# Designing a nanobody against citrate lyase acyl carrier protein

The target was the citrate lyase acyl carrier protein from Sporomusaceae.

Target sequence: MVLQTTAQAGTLESSDVMITVSPLPAGSGVEMELTSVVMKQYGEQIRSLMLEMLQEAQLTDVKLLVNDRGALECTLRARLTTALRRSCDEA

Starting nanobody, numbered sequentially along the chain: QVQLVESGGGLVQPGRSLRLSCAASGYSGSILYMAWYRQAPGKQRELVASILENGRTLYADSVKGRFTISRDNGKNTVYLQMNSLKPEDTAVYYCNVEYPGYWGQGTQVTVSS

Predicted starting complex, target first:
């Protein structure tokens, strides 16, 4: 998977998540910023899921901005999948 | 403040082995992603391997089967076992975590004659 541009998926509505994916210059590593209404209780689980999905996609040198409004795991997966697809498809 | 300290580099002959270590400190919480990057002279820094807290790993194709990444979750330390070293593995090796802007000085690995 090769990211082409910054892309976004989701909303800031209750029980949703807004995810922004940006390609970074080669050698920049993985960067992630998480904001969540459930940060104390689920922050590490959300971060772990995002990082696992990036590794499964074999992505390096990427920035994620994740603004979670209480999304279920299935919603988190769906929004990241869509954001990644959009980042690959936009020219 | 987060600090990353790489160690274990050196000069070795082709076919030999080295083991790199990286200790992360100053981190308030679990480090969920740790990785090794390398930069050869005149080239861009590239991923070598990454490992998650749950043990899942990813390797660059050029090192698959020769390098093994591992971590000690209790110490926030990542290791890179490098076997069957080749001259093209010559580079400065850096460790990386999922936070922006934190890179150590790196450790030099030189594979020659």
């Amino acid at each position: 998977m090769v990211l082409q541009t910054t892309a976004q998926a989701g909303t800031l509505e209750s029980s949703d998540v807004m995810i922004t994916v940006s390609p970074l210059p080669a050698g920049s590593g993985v960067e992630m910023e998480l904001t969540s209404v459930v940060m104390k209780q689920y922050g590490e689980q959300i971060r772990s899921l995002m990082l696992e999905m990036l590794q499964e996609a074999q992505l390096t040198d990427v920035k994620l901005l994740v603004n979670d409004r209480g999304a279920l795991e299935c919603t988190l997966r769906a929004r990241l999948t869509t954001a990644l697809r959009r980042s690959c498809d936009e020219a | 403040q987060v600090q990353l300290v790489e160690s274990g580099g050196g000069l070795v002959q082709p076919g030999r082995s080295l083991r790199l270590s990286c200790a992360a400190s100053g981190y308030s919480g679990s480090i969920l992603y740790m990785a090794w990057y390398r930069q050869a002279p005149g080239k861009q820094r590239e991923l070598v391997a990454s490992i998650l807290e749950n043990g899942r790993t990813l390797y660059a194709d050029s090192v698959k089967g020769r390098f093994t990444i591992s971590r000690d979750n209790g110490k926030n330390t990542v290791y890179l076992q490098m076997n069957s070293l080749k001259p093209e593995d010559t580079a400065v090796y850096y460790c990386n975590v999922e936070y922006p802007g934190y890179w150590g000085q790196g450790t030099q690995v030189t594979v020659s004659s």

Every structure and binding outcome described here was computed rather than measured.

## 1. Design Y33S+V97Y

Y33S+V97Y was predicted to impair binding severely, and the parent sequence was kept. In the nanobody, CDR1 Tyr33 had rested against target Val30 and Leu51, while CDR3 Val97 grazed that same valine. The variant could not be placed reliably. Serine probably removed nonpolar contact, and the new tyrosine may have crowded its surroundings.

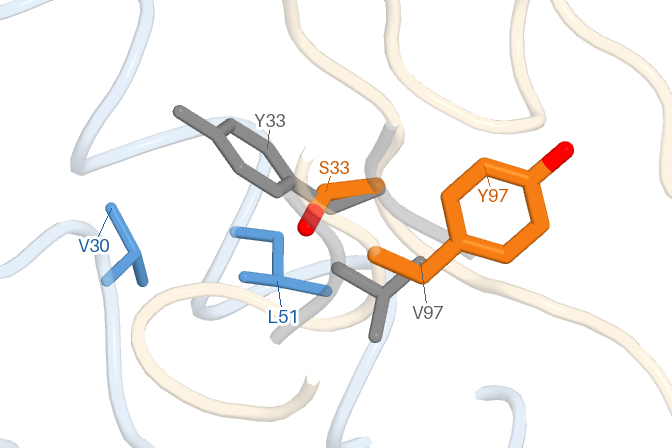
Y33S+V97Y overlaid on the parent pose, with old side chains gray, new ones orange, and target Val30 and Leu51 blue. Here and below, any dashes link polar atoms that lie close in one sampled model; the text goes by what most predictions agree on, which may be fewer bonds.

## 2. Design S50T+L58I

With S50T+L58I in CDR2, the modelled interaction became much weaker, and neither replacement was retained. Ser50 had hydrogen-bonded to target Gln55, and Leu58 had lain against target Gln55 and Gln58. No dependable binding mode emerged. Both replacements look conservative, but they branch next to the backbone, which may have fitted poorly here.

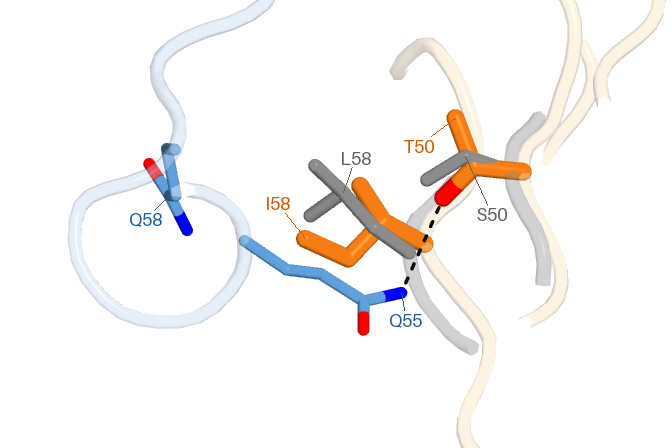
S50T+L58I beside target Gln55 and Gln58.

## 3. Design I51L+L58F

I51L+L58F was predicted to destabilize the complex greatly and was dropped. Ile51 had only brushed target Gln55, whereas Leu58 met the target more fully. A rigid phenyl ring may have been too bulky for the leucine's site, although the uncertain model could not separate the two replacements.

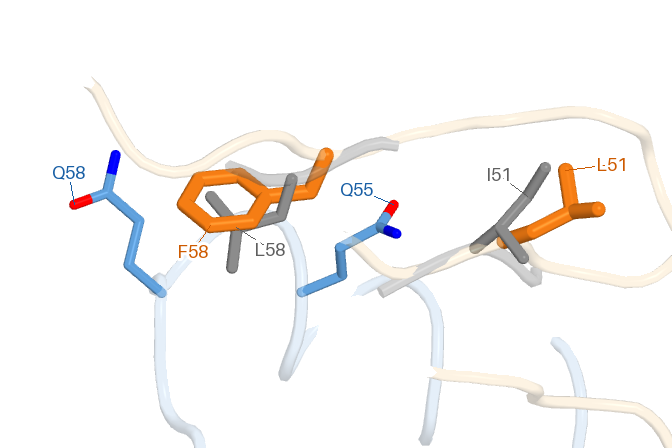
I51L+L58F near target Gln55 and Gln58.

## 4. Design R56K+P100K

R56K+P100K was predicted to improve binding and became the parent sequence. CDR2 Arg56 had formed a salt bridge with target Glu56 and a backbone hydrogen bond to target Gln55. Lys56 kept both and added a salt bridge to target Glu52, on the same helix. In CDR3, Lys100 made less contact with target Glu31 than proline had. The extra charge pairing was a plausible, though unisolated, source of the gain.

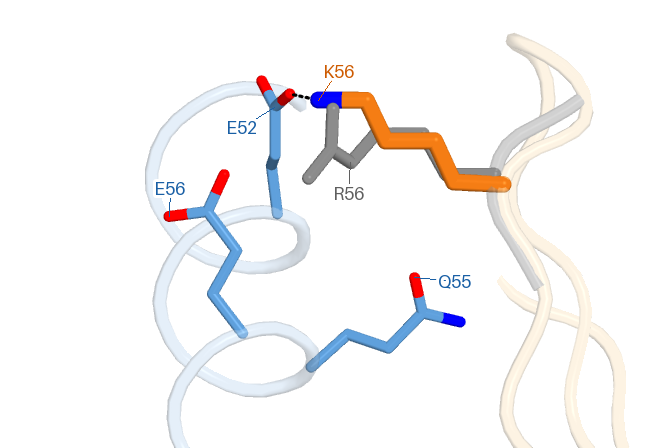
R56K with target Glu52, Gln55 and Glu56.

## 5. Design L32I+L52F

L32I+L52F made the modelled interaction far weaker and was discarded. Both leucines had lain along the target helix, CDR1 Leu32 against its Glu44, Arg47, Ser48 and Leu51, and CDR2 Leu52 against its Leu51, Glu52 and Gln55. With no trustworthy placement, either the altered branching or the aromatic bulk could have been responsible.

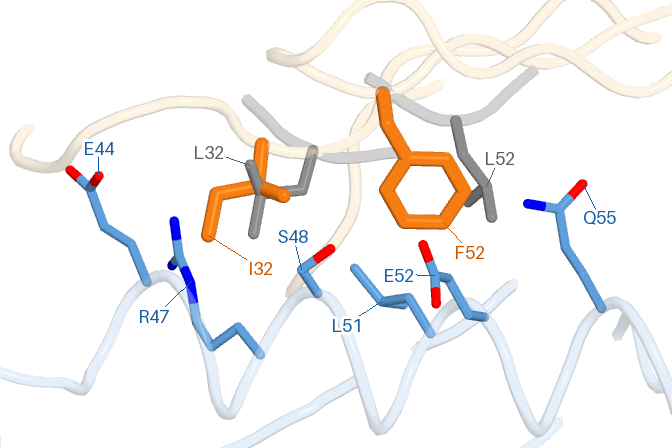
L32I+L52F alongside target Glu44, Arg47, Ser48, Leu51, Glu52 and Gln55.

## 6. Design L32I+K100P

L32I+K100P was predicted to stabilize the complex, and both replacements were carried forward. Ile32 kept contact with target Arg47, Ser48 and Leu51, though not Glu44, and the restored Pro100 settled against target Glu31. Elsewhere, nanobody Ser30 and Glu53 gained hydrogen bonds to target Arg47 and Ser48, respectively. Since isoleucine was accommodated here, Phe52 was the likelier problem in design 5.

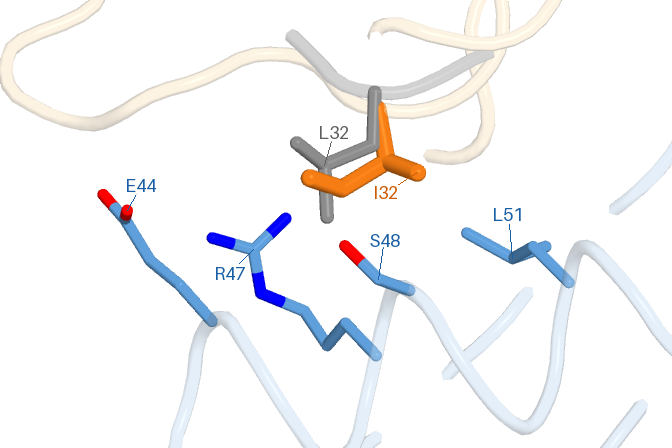
L32I among target Glu44, Arg47, Ser48 and Leu51.

## 7. Design S50E+E98G

S50E+E98G was predicted to be very harmful, so the parent sequence stood. CDR3 Glu98 had joined its backbone to that of target Met32 by a hydrogen bond, touched target Met32 and Leu51, and formed a salt bridge with target Arg47. The variant had no reliable orientation. Glycine would remove the salt bridge and loosen the backbone, while Glu50 would put a longer, charged side chain beside target Gln55.

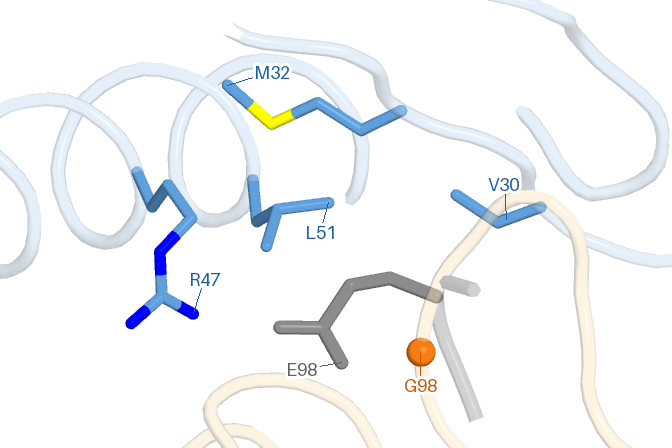
E98G overlaid on the parent pose, with target Val30, Met32, Arg47 and Leu51.

## 8. Design I32L+K56N

The modelled interaction weakened sharply with I32L+K56N, which was not adopted. Leu32 touched the same target residues as isoleucine. Asn56 preserved the backbone hydrogen bond to target Gln55 but lost the contact with target Glu52 and the salt bridge to target Glu56. Hydrogen bonds from nanobody Ser30 and Glu53 to target Arg47 and Ser48 also disappeared. Asparagine may have been too short to reach across the helix.

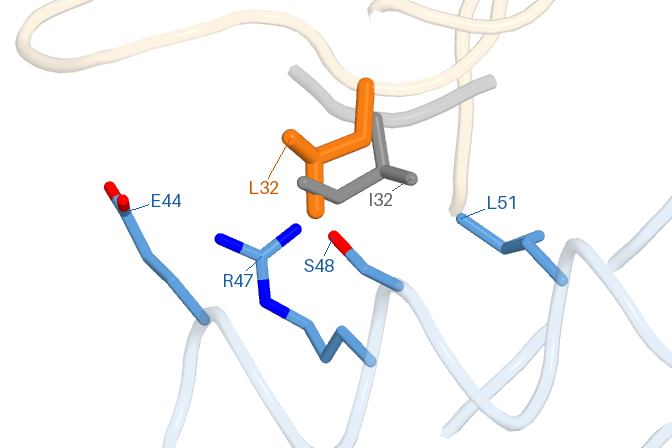
I32L facing target Glu44, Arg47, Ser48 and Leu51.

## 9. Design Y33S+L58I

Y33S+L58I was predicted to impair binding greatly and was set aside. It altered the ring facing target Val30 and Leu51 and the leucine facing target Gln55 and Gln58, leaving the docking uncertain. Each replacement had already appeared in an unfavorable pair, which cast suspicion on both without isolating either.

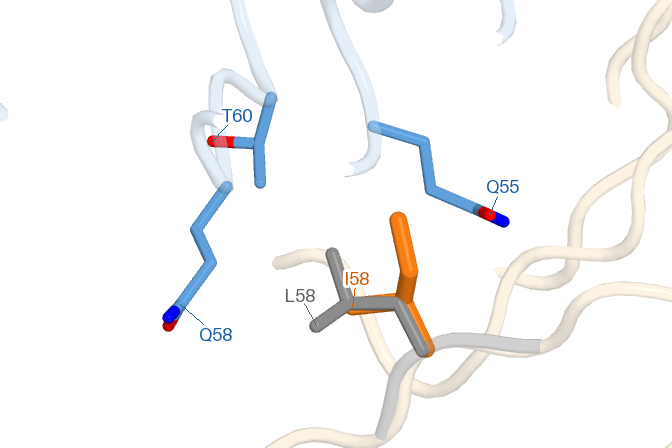
L58I overlaid on the parent pose, near target Gln55, Gln58 and Thr60.

## 10. Design L52S+N54G+Y99M

With L52S+N54G+Y99M, the modelled interaction grew stronger, giving a new parent sequence. Ser52 gave up leucine's contact with target Leu51, stayed against target Gln55 and hydrogen-bonded to target Glu52. Gly54 bonded through its backbone to that glutamate, which asparagine had only skimmed. Small residues may have let CDR2 approach this polar surface more closely.

In CDR3, Tyr99's hydrogen bond to target Arg47 gave way to a faint contact between Met99 and target Val30. Nanobody Ile32 gained contact with target Glu52, and nanobody Tyr37 and Ser50 gained hydrogen bonds to target Thr60 and Gln55. Against this, Ser30 lost its bonds to target Arg47, and Tyr33 its contact with target Leu51.

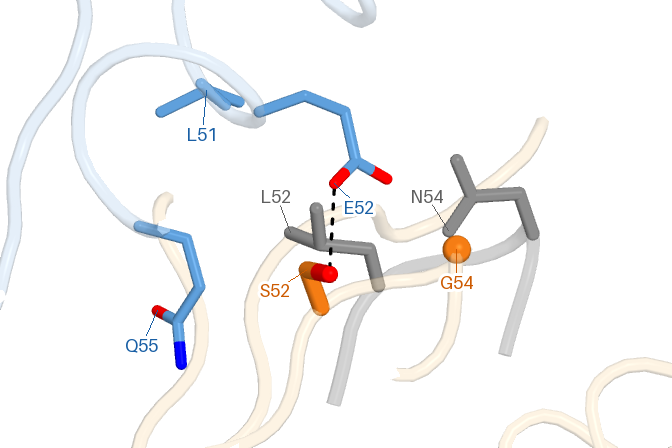
L52S+N54G beside target Leu51, Glu52 and Gln55.

## 11. Design Y33F+T57N+N96T

Y33F+T57N+N96T was predicted to destabilize the complex strongly and was rejected. Tyr33 had leaned on target Val30, Thr57 had grazed target Gln55 and Gln58, and CDR3 Asn96 had hydrogen-bonded to the target backbone at Val30. The variant's position was unresolved. The shorter threonine may have missed that backbone bond, and losing the tyrosine hydroxyl may also have mattered.

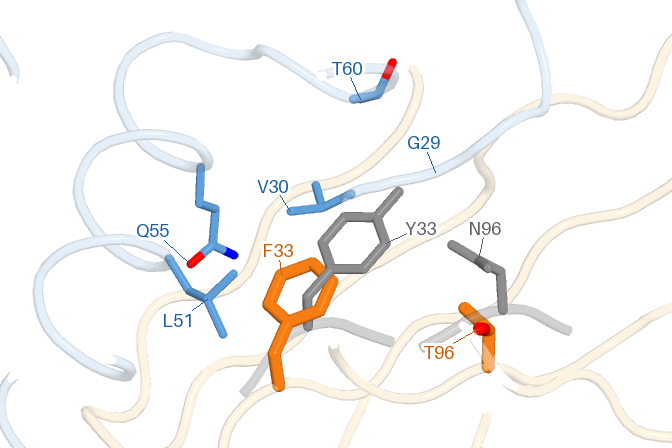
Y33F+N96T with target Gly29, Val30, Leu51, Gln55 and Thr60.

## 12. Design Y33F+P100A

Y33F+P100A was predicted to be highly harmful, leaving the parent sequence unchanged. No convincing complex formed in the model. Alanine would offer target Glu31 less surface than proline and make CDR3 more flexible. The recurrence of Phe33 suggested a role for the hydroxyl, although Tyr33's contacts did not explain one.

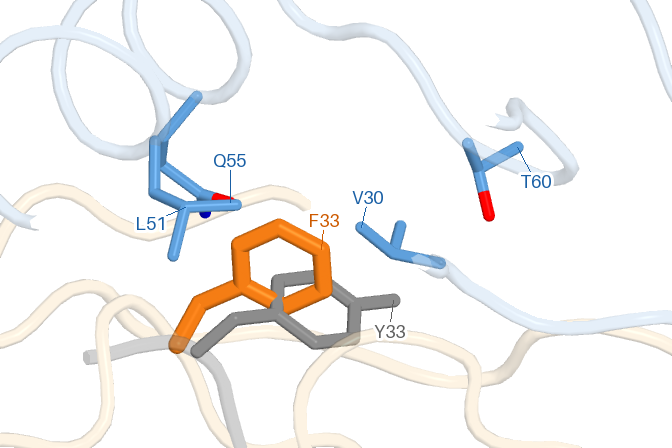
Y33F overlaid on the parent pose, with target Val30, Leu51, Gln55 and Thr60.

## 13. Design Y27H+S30G+G54D

Y27H+S30G+G54D greatly weakened the modelled interaction and was not kept. CDR1 Tyr27 and Ser30 had made only glancing contact with target Arg47 and Glu44, whereas Gly54 had bonded to target Glu52. Aspartate might have repelled that glutamate or strained the turn, but the variant's placement was too uncertain to tell.

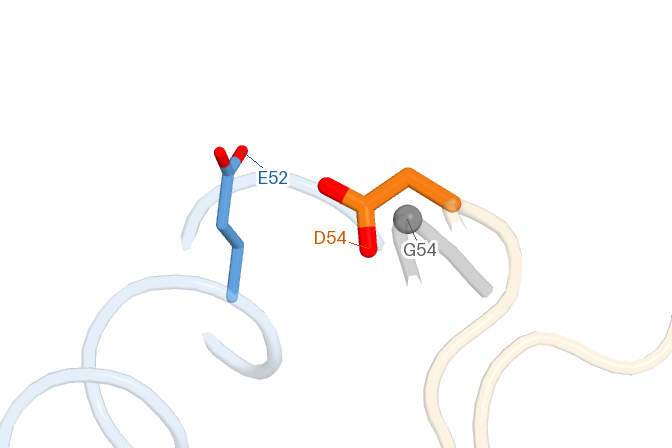
G54D next to target Glu52.

## 14. Design S52G+P100V

S52G+P100V was predicted to impair binding severely and was dropped. Glycine removed the hydroxyl that had bonded to target Glu52, and valine replaced the proline ring beside target Glu31. The nanobody found no clear position, perhaps because both loops had become more flexible.

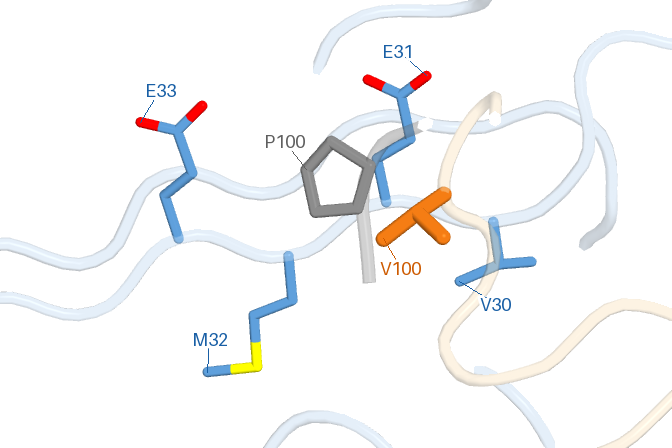
P100V overlaid on the parent pose, along target Val30, Glu31, Met32 and Glu33.

## 15. Design S52N+T57L

For S52N+T57L, the prediction was a much less stable complex, so the parent sequence remained. No reliable contacts could be assigned. Asparagine can hydrogen-bond, but it may not have fitted serine's place between target Glu52 and Gln55. Thr57 had hardly met the target, so any effect of leucine may have come through CDR2 shape.

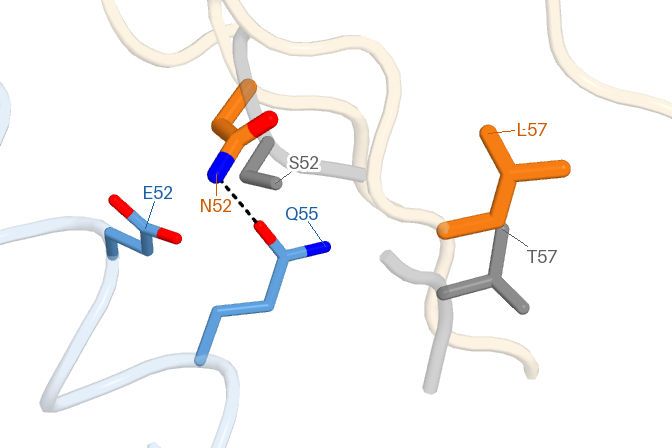
S52N+T57L near target Glu52 and Gln55.

## 16. Design E53R+K56L

E53R+K56L was predicted to be helpful and was adopted. Nanobody Glu53 had held a negative charge near target Glu52, and Arg53 removed that likely repulsion while keeping the backbone hydrogen bond. Leu56 retained lysine's backbone bond to target Gln55 and contact with target Glu56, and also nestled against that glutamine. Lys56 had already lost its salt bridges, so giving up its charge probably cost little. New hydrogen bonds linked nanobody Tyr27 and Ser30 to target Arg47, and nanobody Tyr37 to the backbone of target Gly29.

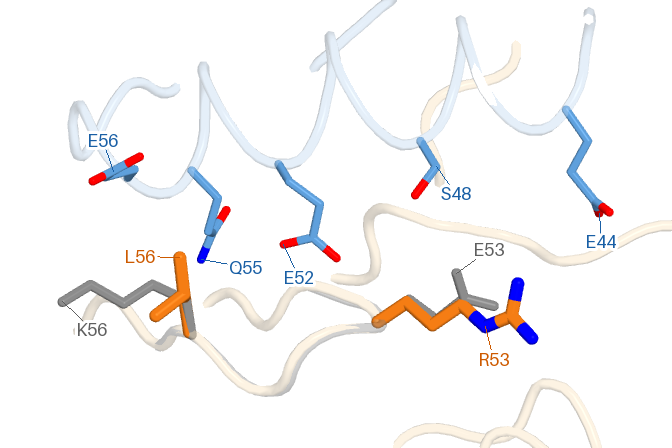
E53R+K56L with target Glu44, Ser48, Glu52, Gln55 and Glu56.

## The final design

Design 16 was the best overall, with far better predicted binding than the start. It carried L32I+L52S+E53R+N54G+R56L+Y99M.

Final sequence: QVQLVESGGGLVQPGRSLRLSCAASGYSGSIIYMAWYRQAPGKQRELVASISRGGLTLYADSVKGRFTISRDNGKNTVYLQMNSLKPEDTAVYYCNVEMPGYWGQGTQVTVSS

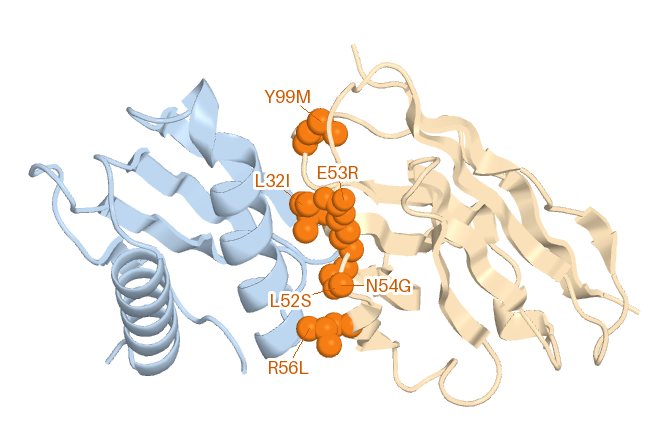
The final complex, with the target pale blue, the nanobody pale orange, and side chains that differ from the start as orange spheres.

## What this target wants from a binder

Replacements were always made in groups, so preferences at single positions remain inferences. Along the target helix, the predictions favored aliphatic Ile32, small Ser50, Ser52 and Gly54 for hydrogen bonding to target Gln55 and Glu52, and arginine over glutamate at position 53. Position 56 appeared to need nonpolar reach more than charge, and position 58 fared best as leucine.

Along the target strand, the favored designs kept Tyr33 and Pro100 for surface contact, Asn96 for a bond to the target backbone, and Glu98 for backbone pairing and its salt bridge to target Arg47 on the helix. Framework Tyr37, Gln44, Arg45, Leu47 and Trp103 contacted the target loops but were never varied.

The predictions disfavored combinations that added acidic residues near target Glu52 and Gln55, put phenylalanine at nanobody position 52 or 58, introduced branching next to the backbone at 50 or 58, or stripped the polar groups from Tyr33, Ser52 or Glu98.